At this site, a binder has to satisfy two kinds of chemistry at once. The surface of the target, an AraC-type arabinose-binding/dimerisation domain-containing protein, is rich in lysine and arginine, which favor acidic partners, but these basic residues are interspersed with prolines and a valine, which favor nonpolar contact. The binder was a nanobody, numbered sequentially along its chain.

Target sequence: MPRLIASPTVVQAAGNKPKRIEEFVGRVNTQTEGVSVARMKSPPGWIEPGQRPDFEEITVVLQGTVRVHHEAGVLEVPAGQAVITAPGEWVKYETPDGAEYIAICLPAFSPDTVHRDETP

Starting nanobody sequence: EVQLVESGGGLVQAGGSLRLSCAASGSISSDSIMGWYRQAPGKQRVVVASIYSDGITRYSNSVKGRFTISRDNAKNTVYLQMNSLKPEDTAVYYCWLWDGIGADYWGQGTQVTVSS

Here is the predicted structure of the unmutated complex.
Amino acid sequence: MPRLIASPTVVQAAGNKPKRIEEFVGRVNTQTEGVSVARMKSPPGWIEPGQRPDFEEITVVLQGTVRVHHEAGVLEVPAGQAVITAPGEWVKYETPDGAEYIAICLPAFSPDTVHRDETP
Amino acid sequence: EVQLVESGGGLVQAGGSLRLSCAASGSISSDSIMGWYRQAPGKQRVVVASIYSDGITRYSNSVKGRFTISRDNAKNTVYLQMNSLKPEDTAVYYCWLWDGIGADYWGQGTQVTVSS
């Protein structure tokens, strides 16, 4: 039977500026551990600390651009494109001009598994 | 487009209180986030508190329990009630708005000085 998720739960964001994170599926809204799905709205100039997560992350950009720093360089992900990052990979996200995007984590996002750097 | 006007800054003794106000002009979406940043001399501008249009609030650890952010959506105005002020709260306080799309906006800043 299909299950309607009538509303997301708004969860706390990391980074230098407030942004909106709406978790539709995950540990908070649906008590789901295998995957999380959230809609992100980030302002211009948002940046968070680098991280080395235990999870895989897929980011689908709906509007604006997500900039992904990694050990070999920088990847720009504009609207209509996506990026996949592997567990254990160091990455640092920012949205220089702002962005709206969907973040999917496998297994579900957790503060305990994201392993963010102490400072940006 | 959108203009932010802060007021309520000034000189106050440690332990005292101030209330900052910031009125936004122009059109603001229902997804907007408003907030207060501060910049002490020689330091980076950092977020102090933020509030979403649905009333969810966030605070930095350094002000949690002492400062209260609130907003009046009908007036497009955000407030920062600052209690138990310390000399380390001395800074220029900036109002900030992001309406969920496009650019964010900054006020010109209001000086808060807390003397010991």
């Amino acid at each position: 039977m299909p299950r309607l998720i009538a509303s997301p739960t708004v969860v706390q964001a990391a980074g230098n500026k407030p942004k909106r994170i709406e978790e539709f599926v995950g540990r908070v809204n649906t008590q789901t551990e295998g995957v999380s799905v959230a809609r992100m709205k980030s302002p211009p100039g948002w940046i968070e600390p680098g991280q080395r997560p235990d999870f895989e992350e897929i980011t689908v950009v709906l509007q604006g651009t997500v900039r992904v720093h990694h050990e070999a360089g920088v990847l720009e992900v504009p609207a209509g494109q996506a990026v996949i990052t592997a567990p254990g990979e160091w990455v640092k996200y920012e949205t220089p001009d702002g962005a709206e995007y969907i973040a999917i984590c496998l297994p579900a996002f957790s503060p305990d598994t994201v392993h963010r750097d102490e400072t940006p | 487009e959108v203009q932010l006007v802060e007021s309520g800054g000034g000189l106050v003794q440690a332990g005292g209180s101030l209330r900052l106000s910031c009125a936004a002009s122009g059109s603001i979406s229902s997804d907007s986030i408003m907030g207060w940043y501060r910049q002490a001399p020689g330091k980076q501008r950092v977020v102090v508190a933020s509030i979403y249009s649905d009333g969810i609030t966030r605070y930095s650890n350094s002000v949690k329990g002492r400062f209260t952010i609130s907003r009046d959506n009908a007036k497009n105005t955000v407030y920062l009630q600052m209690n138990s002020l310390k000399p380390e709260d001395t800074a220029v306080y900036y109002c900030w708005l992001w309406d969920g799309i496009g650019a964010d906006y900054w006020g010109q800043g209001t000086q808060v000085t807390v003397s010991s």

The effects reported here are plausible computed predictions, from structures that were also modelled; none has been tested by experiment.

In the starting model, three binder acids formed salt bridges: Asp31 (CDR1) with target Lys41, Asp54 (CDR2) with Arg20, and Asp104 (CDR3) with Lys17. Nonpolar contact came from Ile33 (CDR1) on Pro18 and Lys19, Ile56 (CDR2) on Val10, and two CDR3 tryptophans: Trp96 on Pro18 and Pro43, and Trp98 on the stretch from Lys41 to Pro44. This design was the first template.

## Mutant 1: Asp104Glu

This CDR3 swap ranked about level with the template, which was retained. Asp104 had paired with target Lys17. Glu104 kept that salt bridge and added contact with Pro44, while binder Trp96 lost its contact with Pro43. The two acids carry the same charge, which probably explains the small effect.

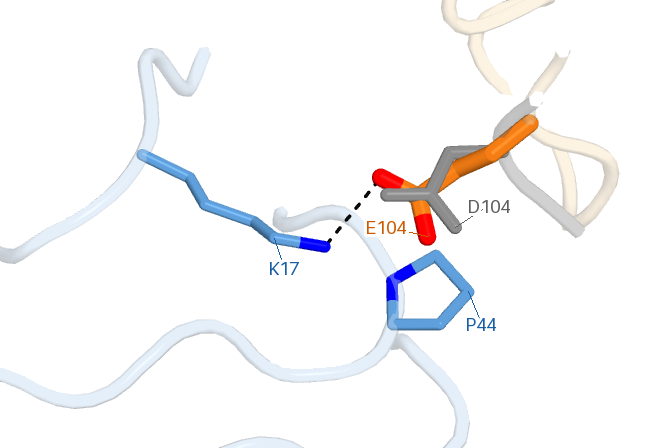
Close-up of Asp104Glu, with the old side chain in gray, the new one in orange and target residues Lys17 and Pro44 in blue. Only one of the repeated predictions is pictured each time, with dashes for its possible hydrogen bonds; the description keeps to bonds found in a majority of the models.

## Mutant 2: Tyr52Phe/Gly102Asn

With one swap in CDR2 and one in CDR3, this mutant far outperformed the template in silico, and both swaps were carried forward. Tyr52 had hydrogen-bonded to the backbone of target Lys19 and packed against Arg20; Phe52 gave up the hydrogen bond but lay against both residues. Position 102 made only marginal contact, with Pro44 before and with Pro44 and Asp97 after. Phenylalanine's less polar ring may suit this spot better, but the pair does not show which swap brought the gain.

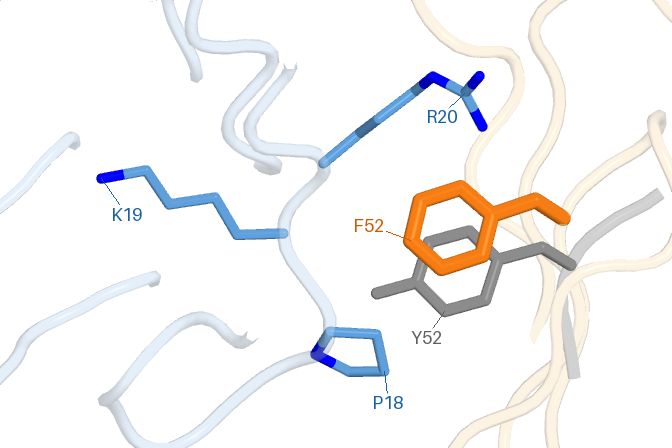
Close-up of Tyr52Phe beside target residues Pro18, Lys19 and Arg20.

## Mutant 3: Trp96Val/Asn102Thr

Predicted affinity decreased sharply with these two CDR3 swaps, and the template stayed. Trp96 had covered target Pro18 and Pro43, while Asn102 had only grazed Pro44 and Asp97. Neither replacement could be placed reliably in the model. Valine offers much less nonpolar surface than tryptophan, a likely contributor, though the swaps were not separated.

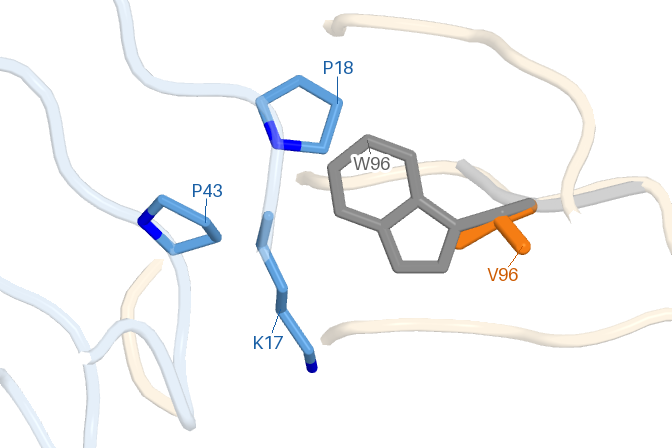
Close-up of Trp96Val, laid onto the earlier design's pose, near target residues Lys17, Pro18 and Pro43.

## Mutant 4: Ile33Tyr/Asp54Glu

This pair, in CDR1 and CDR2, was expected to be a far weaker binder and was not kept. Ile33 had rested on target Pro18, and Asp54 had formed a salt bridge with Arg20. The model gave no dependable position for either new side chain. Glu54 retained the negative charge, so charge alone does not account for the loss; the larger side chains may have fitted poorly.

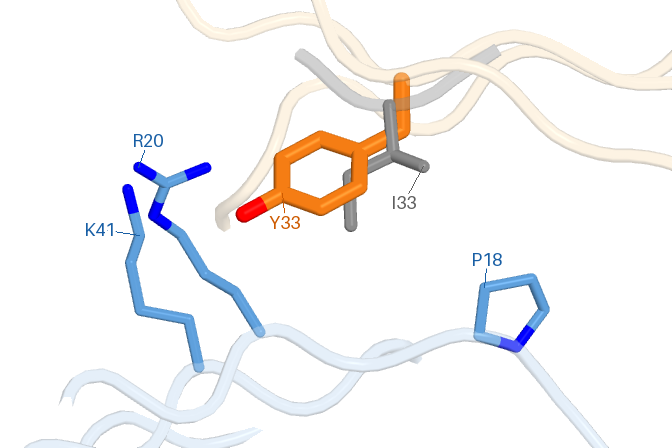
Close-up of Ile33Tyr near target residues Pro18, Arg20 and Lys41.

## Mutant 5: Ile33Val/Asp104Gly

A large predicted loss followed this pairing of a CDR1 swap with a CDR3 swap, leaving the template unchanged. Before it, Ile33 touched target Pro18 and Asp104 was paired with Lys17; afterwards, neither position had a trustworthy placement. Glycine has no charge to offer Lys17, which may have contributed, but the share due to Val33 is unknown.

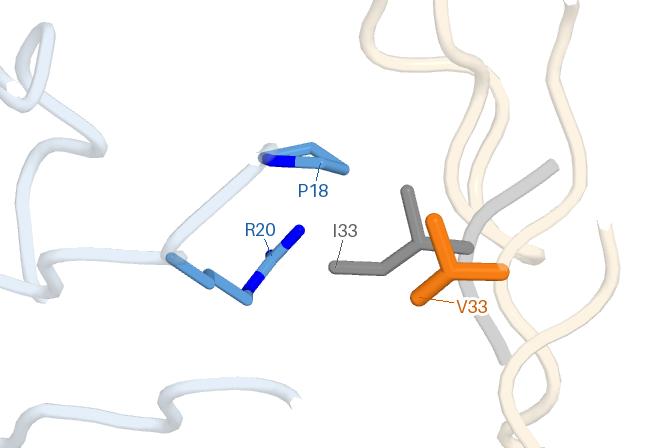
Close-up of Ile33Val near target residues Pro18 and Arg20.

## Mutant 6: Phe52Arg/Asp54Ala

The two CDR2 swaps ranked far lower than the template and were dropped. Phe52 had packed against target Lys19 and Arg20, and Asp54 had held Arg20 through a salt bridge. The replacements had no reliable modelled contacts. Together they added a positive charge and removed a negative one beside a basic surface, so repulsion is a reasonable inference.

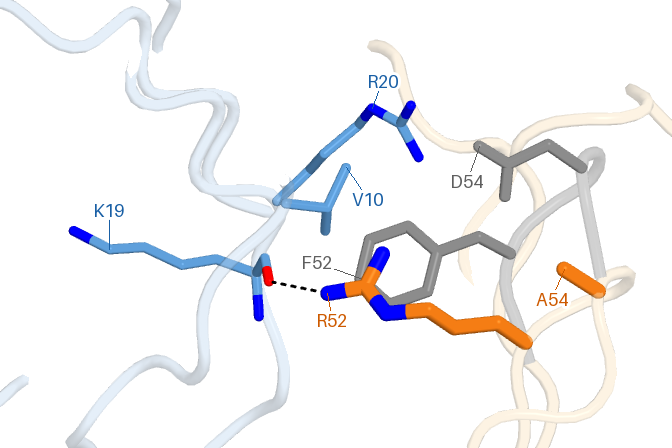
Close-up of Phe52Arg and Asp54Ala near target residues Val10, Lys19 and Arg20.

## Mutant 7: Ile33Val/Trp98Ile

Changing CDR1 and CDR3 together produced a mutant that underperformed by a wide margin in silico; the template remained in place. Trp98 had spanned target Lys41, Ser42, Pro43 and Pro44, with Ile33 on Pro18. Neither new side chain was confidently placed. Isoleucine is nonpolar but smaller than tryptophan and not aromatic, which may have left much of that stretch uncovered.

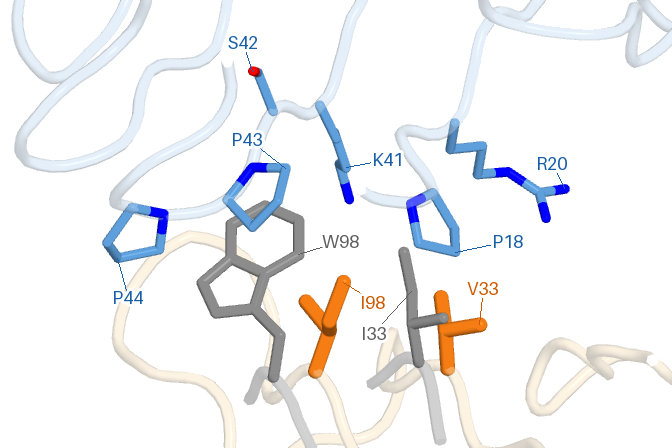
Close-up of Trp98Ile and Ile33Val with target residues Pro18, Arg20, Lys41, Ser42, Pro43 and Pro44.

## Mutant 8: Ile33Leu/Arg58Lys

This CDR1 and CDR2 combination was predicted to bind far more weakly, so neither swap was adopted. Leu33 still packed against target Pro18. The side chain of Arg58 had hydrogen-bonded to the backbone of Val10, whereas that of Lys58 bonded to the backbone of Ala13. Binder Tyr37 also lost its contact with Pro18. These modest shifts do not fully explain so large a loss.

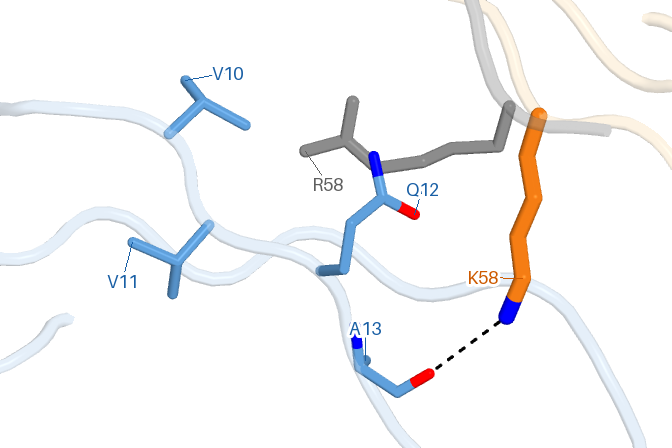
Close-up of Arg58Lys near target residues Val10, Val11, Gln12 and Ala13.

## Mutant 9: Ile56Ser

This single CDR2 swap ranked far lower, and Ile56 was retained. Ile56 had packed against target Val10; Ser56 had no confidently modelled contact. Serine is smaller and polar, so the likely cost was the loss of a nonpolar match with valine.

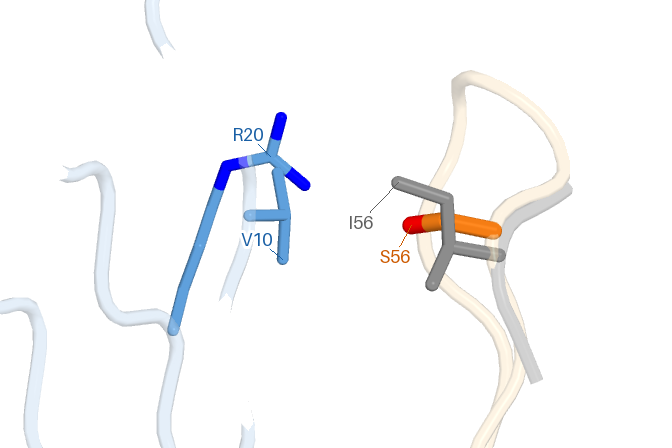
Close-up of Ile56Ser near target residues Val10 and Arg20.

## Mutant 10: Trp98Asp

Predicted affinity fell steeply with this CDR3 swap, and the template was unchanged. Trp98 had covered target Lys41, Ser42, Pro43 and Pro44, but Asp98 could not be placed with confidence. An acid might have been expected to suit Lys41; the result suggests that tryptophan's broad nonpolar surface mattered more here.

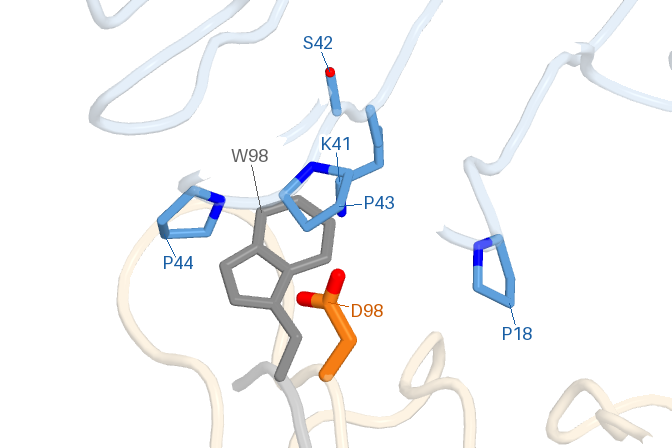
Close-up of Trp98Asp near target residues Pro18, Lys41, Ser42, Pro43 and Pro44.

## Mutant 11: Phe52Tyr/Asp54Tyr

Two tyrosines in CDR2 made a mutant expected to be a much weaker binder, and it was set aside. Phe52 had lain on target Lys19 and Arg20, the latter also salt-bridged by Asp54. Neither tyrosine had a dependable modelled position. Tyr54 cannot supply the negative charge that had faced Arg20, a probable but not isolated cause.

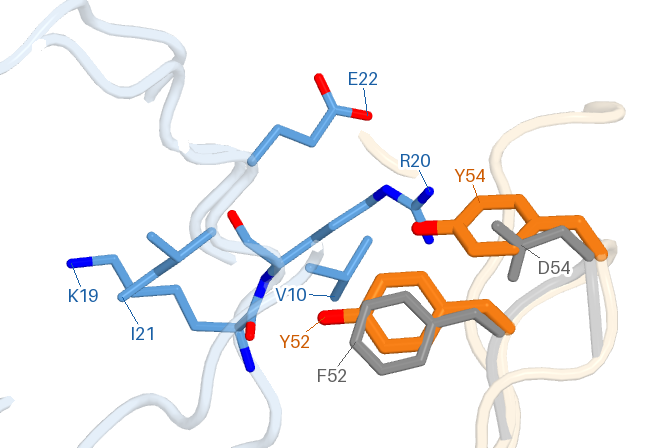
Close-up of Phe52Tyr and Asp54Tyr, laid onto the earlier design's pose, near target residues Val10, Lys19, Arg20, Ile21 and Glu22.

## Mutant 12: Arg58Glu

Reversing the charge at this CDR2 position gave a predicted loss, plain but not among the largest, and Arg58 stayed. Its side chain had hydrogen-bonded to the backbone of target Val10; Glu58 packed on Gln12 instead, while binder Ile33 gained contact with Lys19. Loss of the hydrogen bond may have outweighed these new contacts.

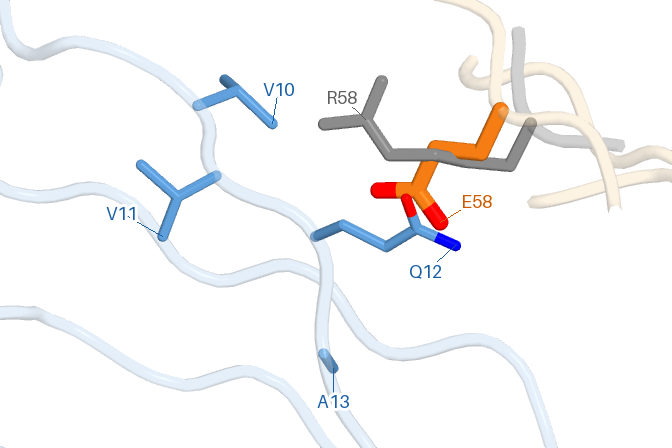
Close-up of Arg58Glu near target residues Val10, Val11, Gln12 and Ala13.

## Mutant 13: Phe52Trp

The larger aromatic in CDR2 ranked far below the template and was not carried forward. Trp52 kept contact with target Arg20 but lost Lys19. Elsewhere, the side chain of Arg58 hydrogen-bonded to the backbone of Ala13 and Asp104 reached Pro44, while Tyr37 lost Pro18. Tryptophan's extra bulk may have been poorly accommodated, since aromatic character was preserved.

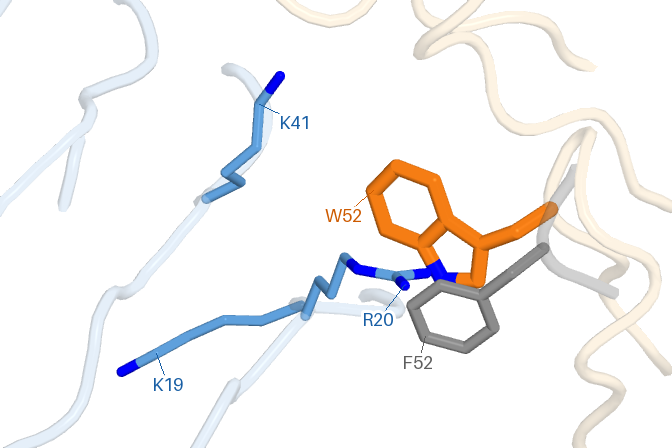
Close-up of Phe52Trp near target residues Lys19, Arg20 and Lys41.

## Mutant 14: Arg58Lys

Tested alone, this CDR2 swap was expected to be a weaker binder, though not drastically so, and the template held. Lys58 packed on target Gln12, and its side chain hydrogen-bonded to the backbone of Ala13 rather than that of Val10; Tyr37 lost Pro18. Positive charge alone evidently did not replace arginine. The drop was smaller than with Leu33 also present, which implies that Leu33 added to the earlier loss.

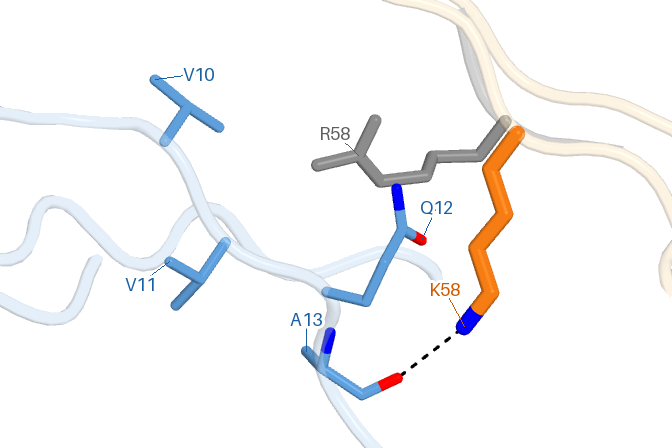
Close-up of Arg58Lys, as a single swap, near target residues Val10, Val11, Gln12 and Ala13.

## Mutant 15: Phe52Leu

This CDR2 swap brought a large predicted loss, and Phe52 was kept. The phenylalanine had packed against target Lys19 and Arg20, but Leu52 had no reliably modelled contact. Leucine is nonpolar yet lacks an aromatic ring, so greasiness alone seems insufficient at this position.

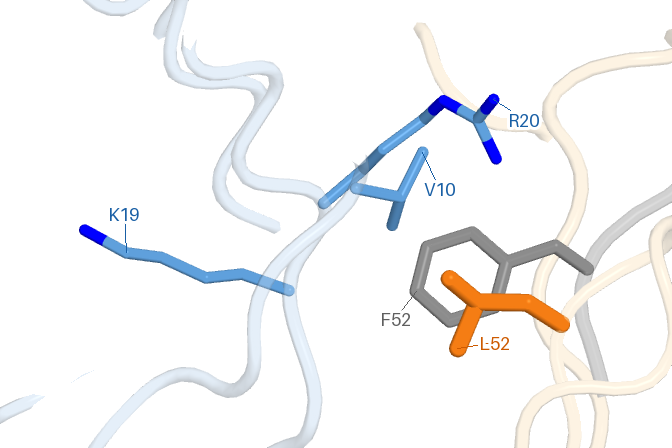
Close-up of Phe52Leu near target residues Val10, Lys19 and Arg20.

## Mutant 16: Asp104Glu

In the current template, this CDR3 swap outperformed in silico by a plain margin, and Glu104 was carried forward. It preserved the salt bridge with target Lys17 and added contact with Pro44, while Tyr37 lost Pro18. Glutamate's greater length may have helped. The same swap gave the same two contacts in the starting design without a gain, so those contacts do not fully explain the difference.

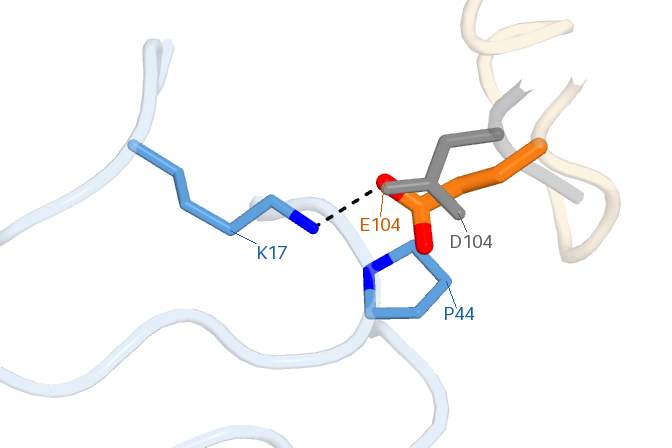
Close-up of Asp104Glu in the later template, near target residues Lys17 and Pro44.

## Mutant 17: Phe52Gly

Removing the side chain at this CDR2 position was predicted to weaken binding greatly, and the template was retained. There, Phe52 had packed on target Val10 and Arg20; Gly52 made no lasting contact. Trp96 also lost Pro43, and Trp98 lost Pro44. New hydrogen bonds ran from the Thr57 backbone to Gln12 and from the Arg58 side chain to the backbones of Gly15 and Lys17, but they apparently did not compensate for the missing ring.

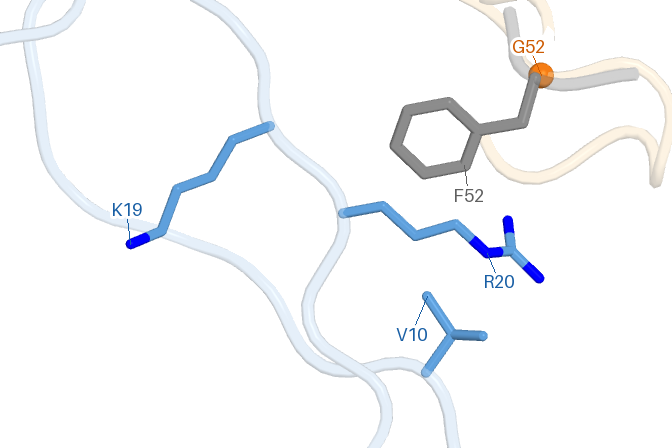
Close-up of Phe52Gly near target residues Val10, Lys19 and Arg20.

## Mutant 18: Phe52Tyr

Restoring the starting design's CDR2 residue ranked far lower, so Phe52 remained. Tyr52 packed on target Lys19 and Arg20, and its side chain hydrogen-bonded to the backbone of Lys19, but contact with Val10 was lost; Ile33 gained Lys19. The added hydroxyl makes the ring more polar, a possible penalty beside valine, although the contact count alone would not have foretold so large a drop.

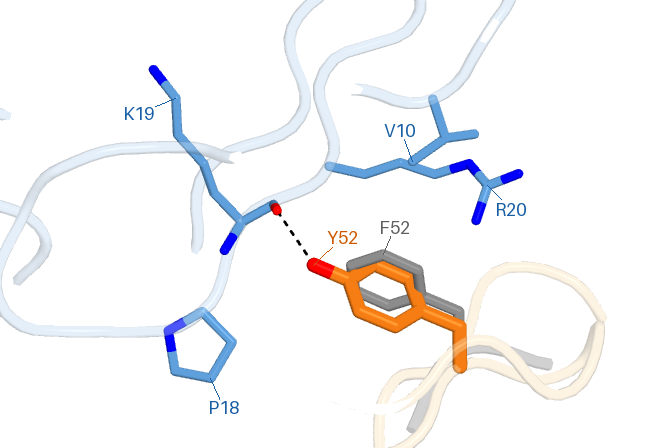
Close-up of Phe52Tyr near target residues Val10, Pro18, Lys19 and Arg20.

## The final design and what the site favors

The overall best design was the template carrying Phe52, Asn102 and Glu104, which ranked far higher than the starting nanobody.

Final nanobody sequence: EVQLVESGGGLVQAGGSLRLSCAASGSISSDSIMGWYRQAPGKQRVVVASIFSDGITRYSNSVKGRFTISRDNAKNTVYLQMNSLKPEDTAVYYCWLWDGINAEYWGQGTQVTVSS

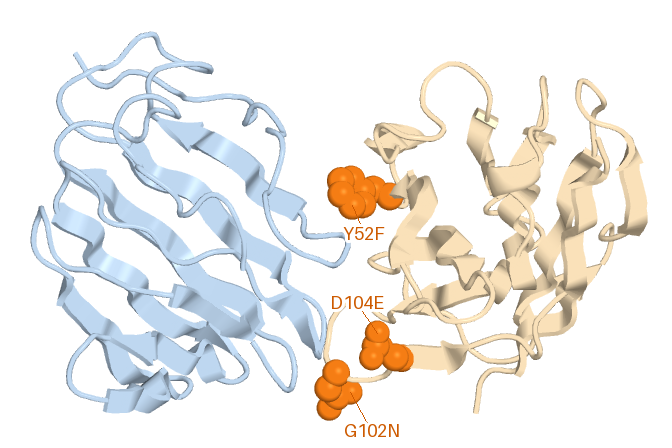
The whole final complex, with the target in pale blue, the binder in pale orange and the side chains that differ from the start shown as orange spheres.

The predictions favored a nonpolar core ringed by acids. Position 52 was the most clearly defined: phenylalanine, against target Val10 and Arg20, ranked far above tyrosine, tryptophan, leucine and glycine as single swaps. Ile56 met Val10, and polar serine was a poor substitute. Trp98 covered Lys41 through Pro44; aspartate there was strongly disfavored, showing that a basic neighborhood does not welcome an acid everywhere.

Acids were favored where they met a basic partner. At position 104, facing Lys17, glutamate matched aspartate in the starting design and surpassed it later. Asp54 paired with Arg20, and Asp31 with Lys41, but the former was changed only alongside other residues and the latter never, so their individual worth remains open. Arg58 was preferred over both lysine and glutamate, with smaller penalties than those at position 52.

Other lessons are less certain. Ile33 and Trp96, both touching Pro18, were replaced only in pairs; all those pairs ranked far lower, which favors keeping them without proving either essential. The separate contribution of Asn102 is unknown. Overall, the predictions advise against shrinking the large nonpolar side chains, placing polar groups against Val10, or adding positive charge beside Lys19 and Arg20, though this last point rests on a paired change.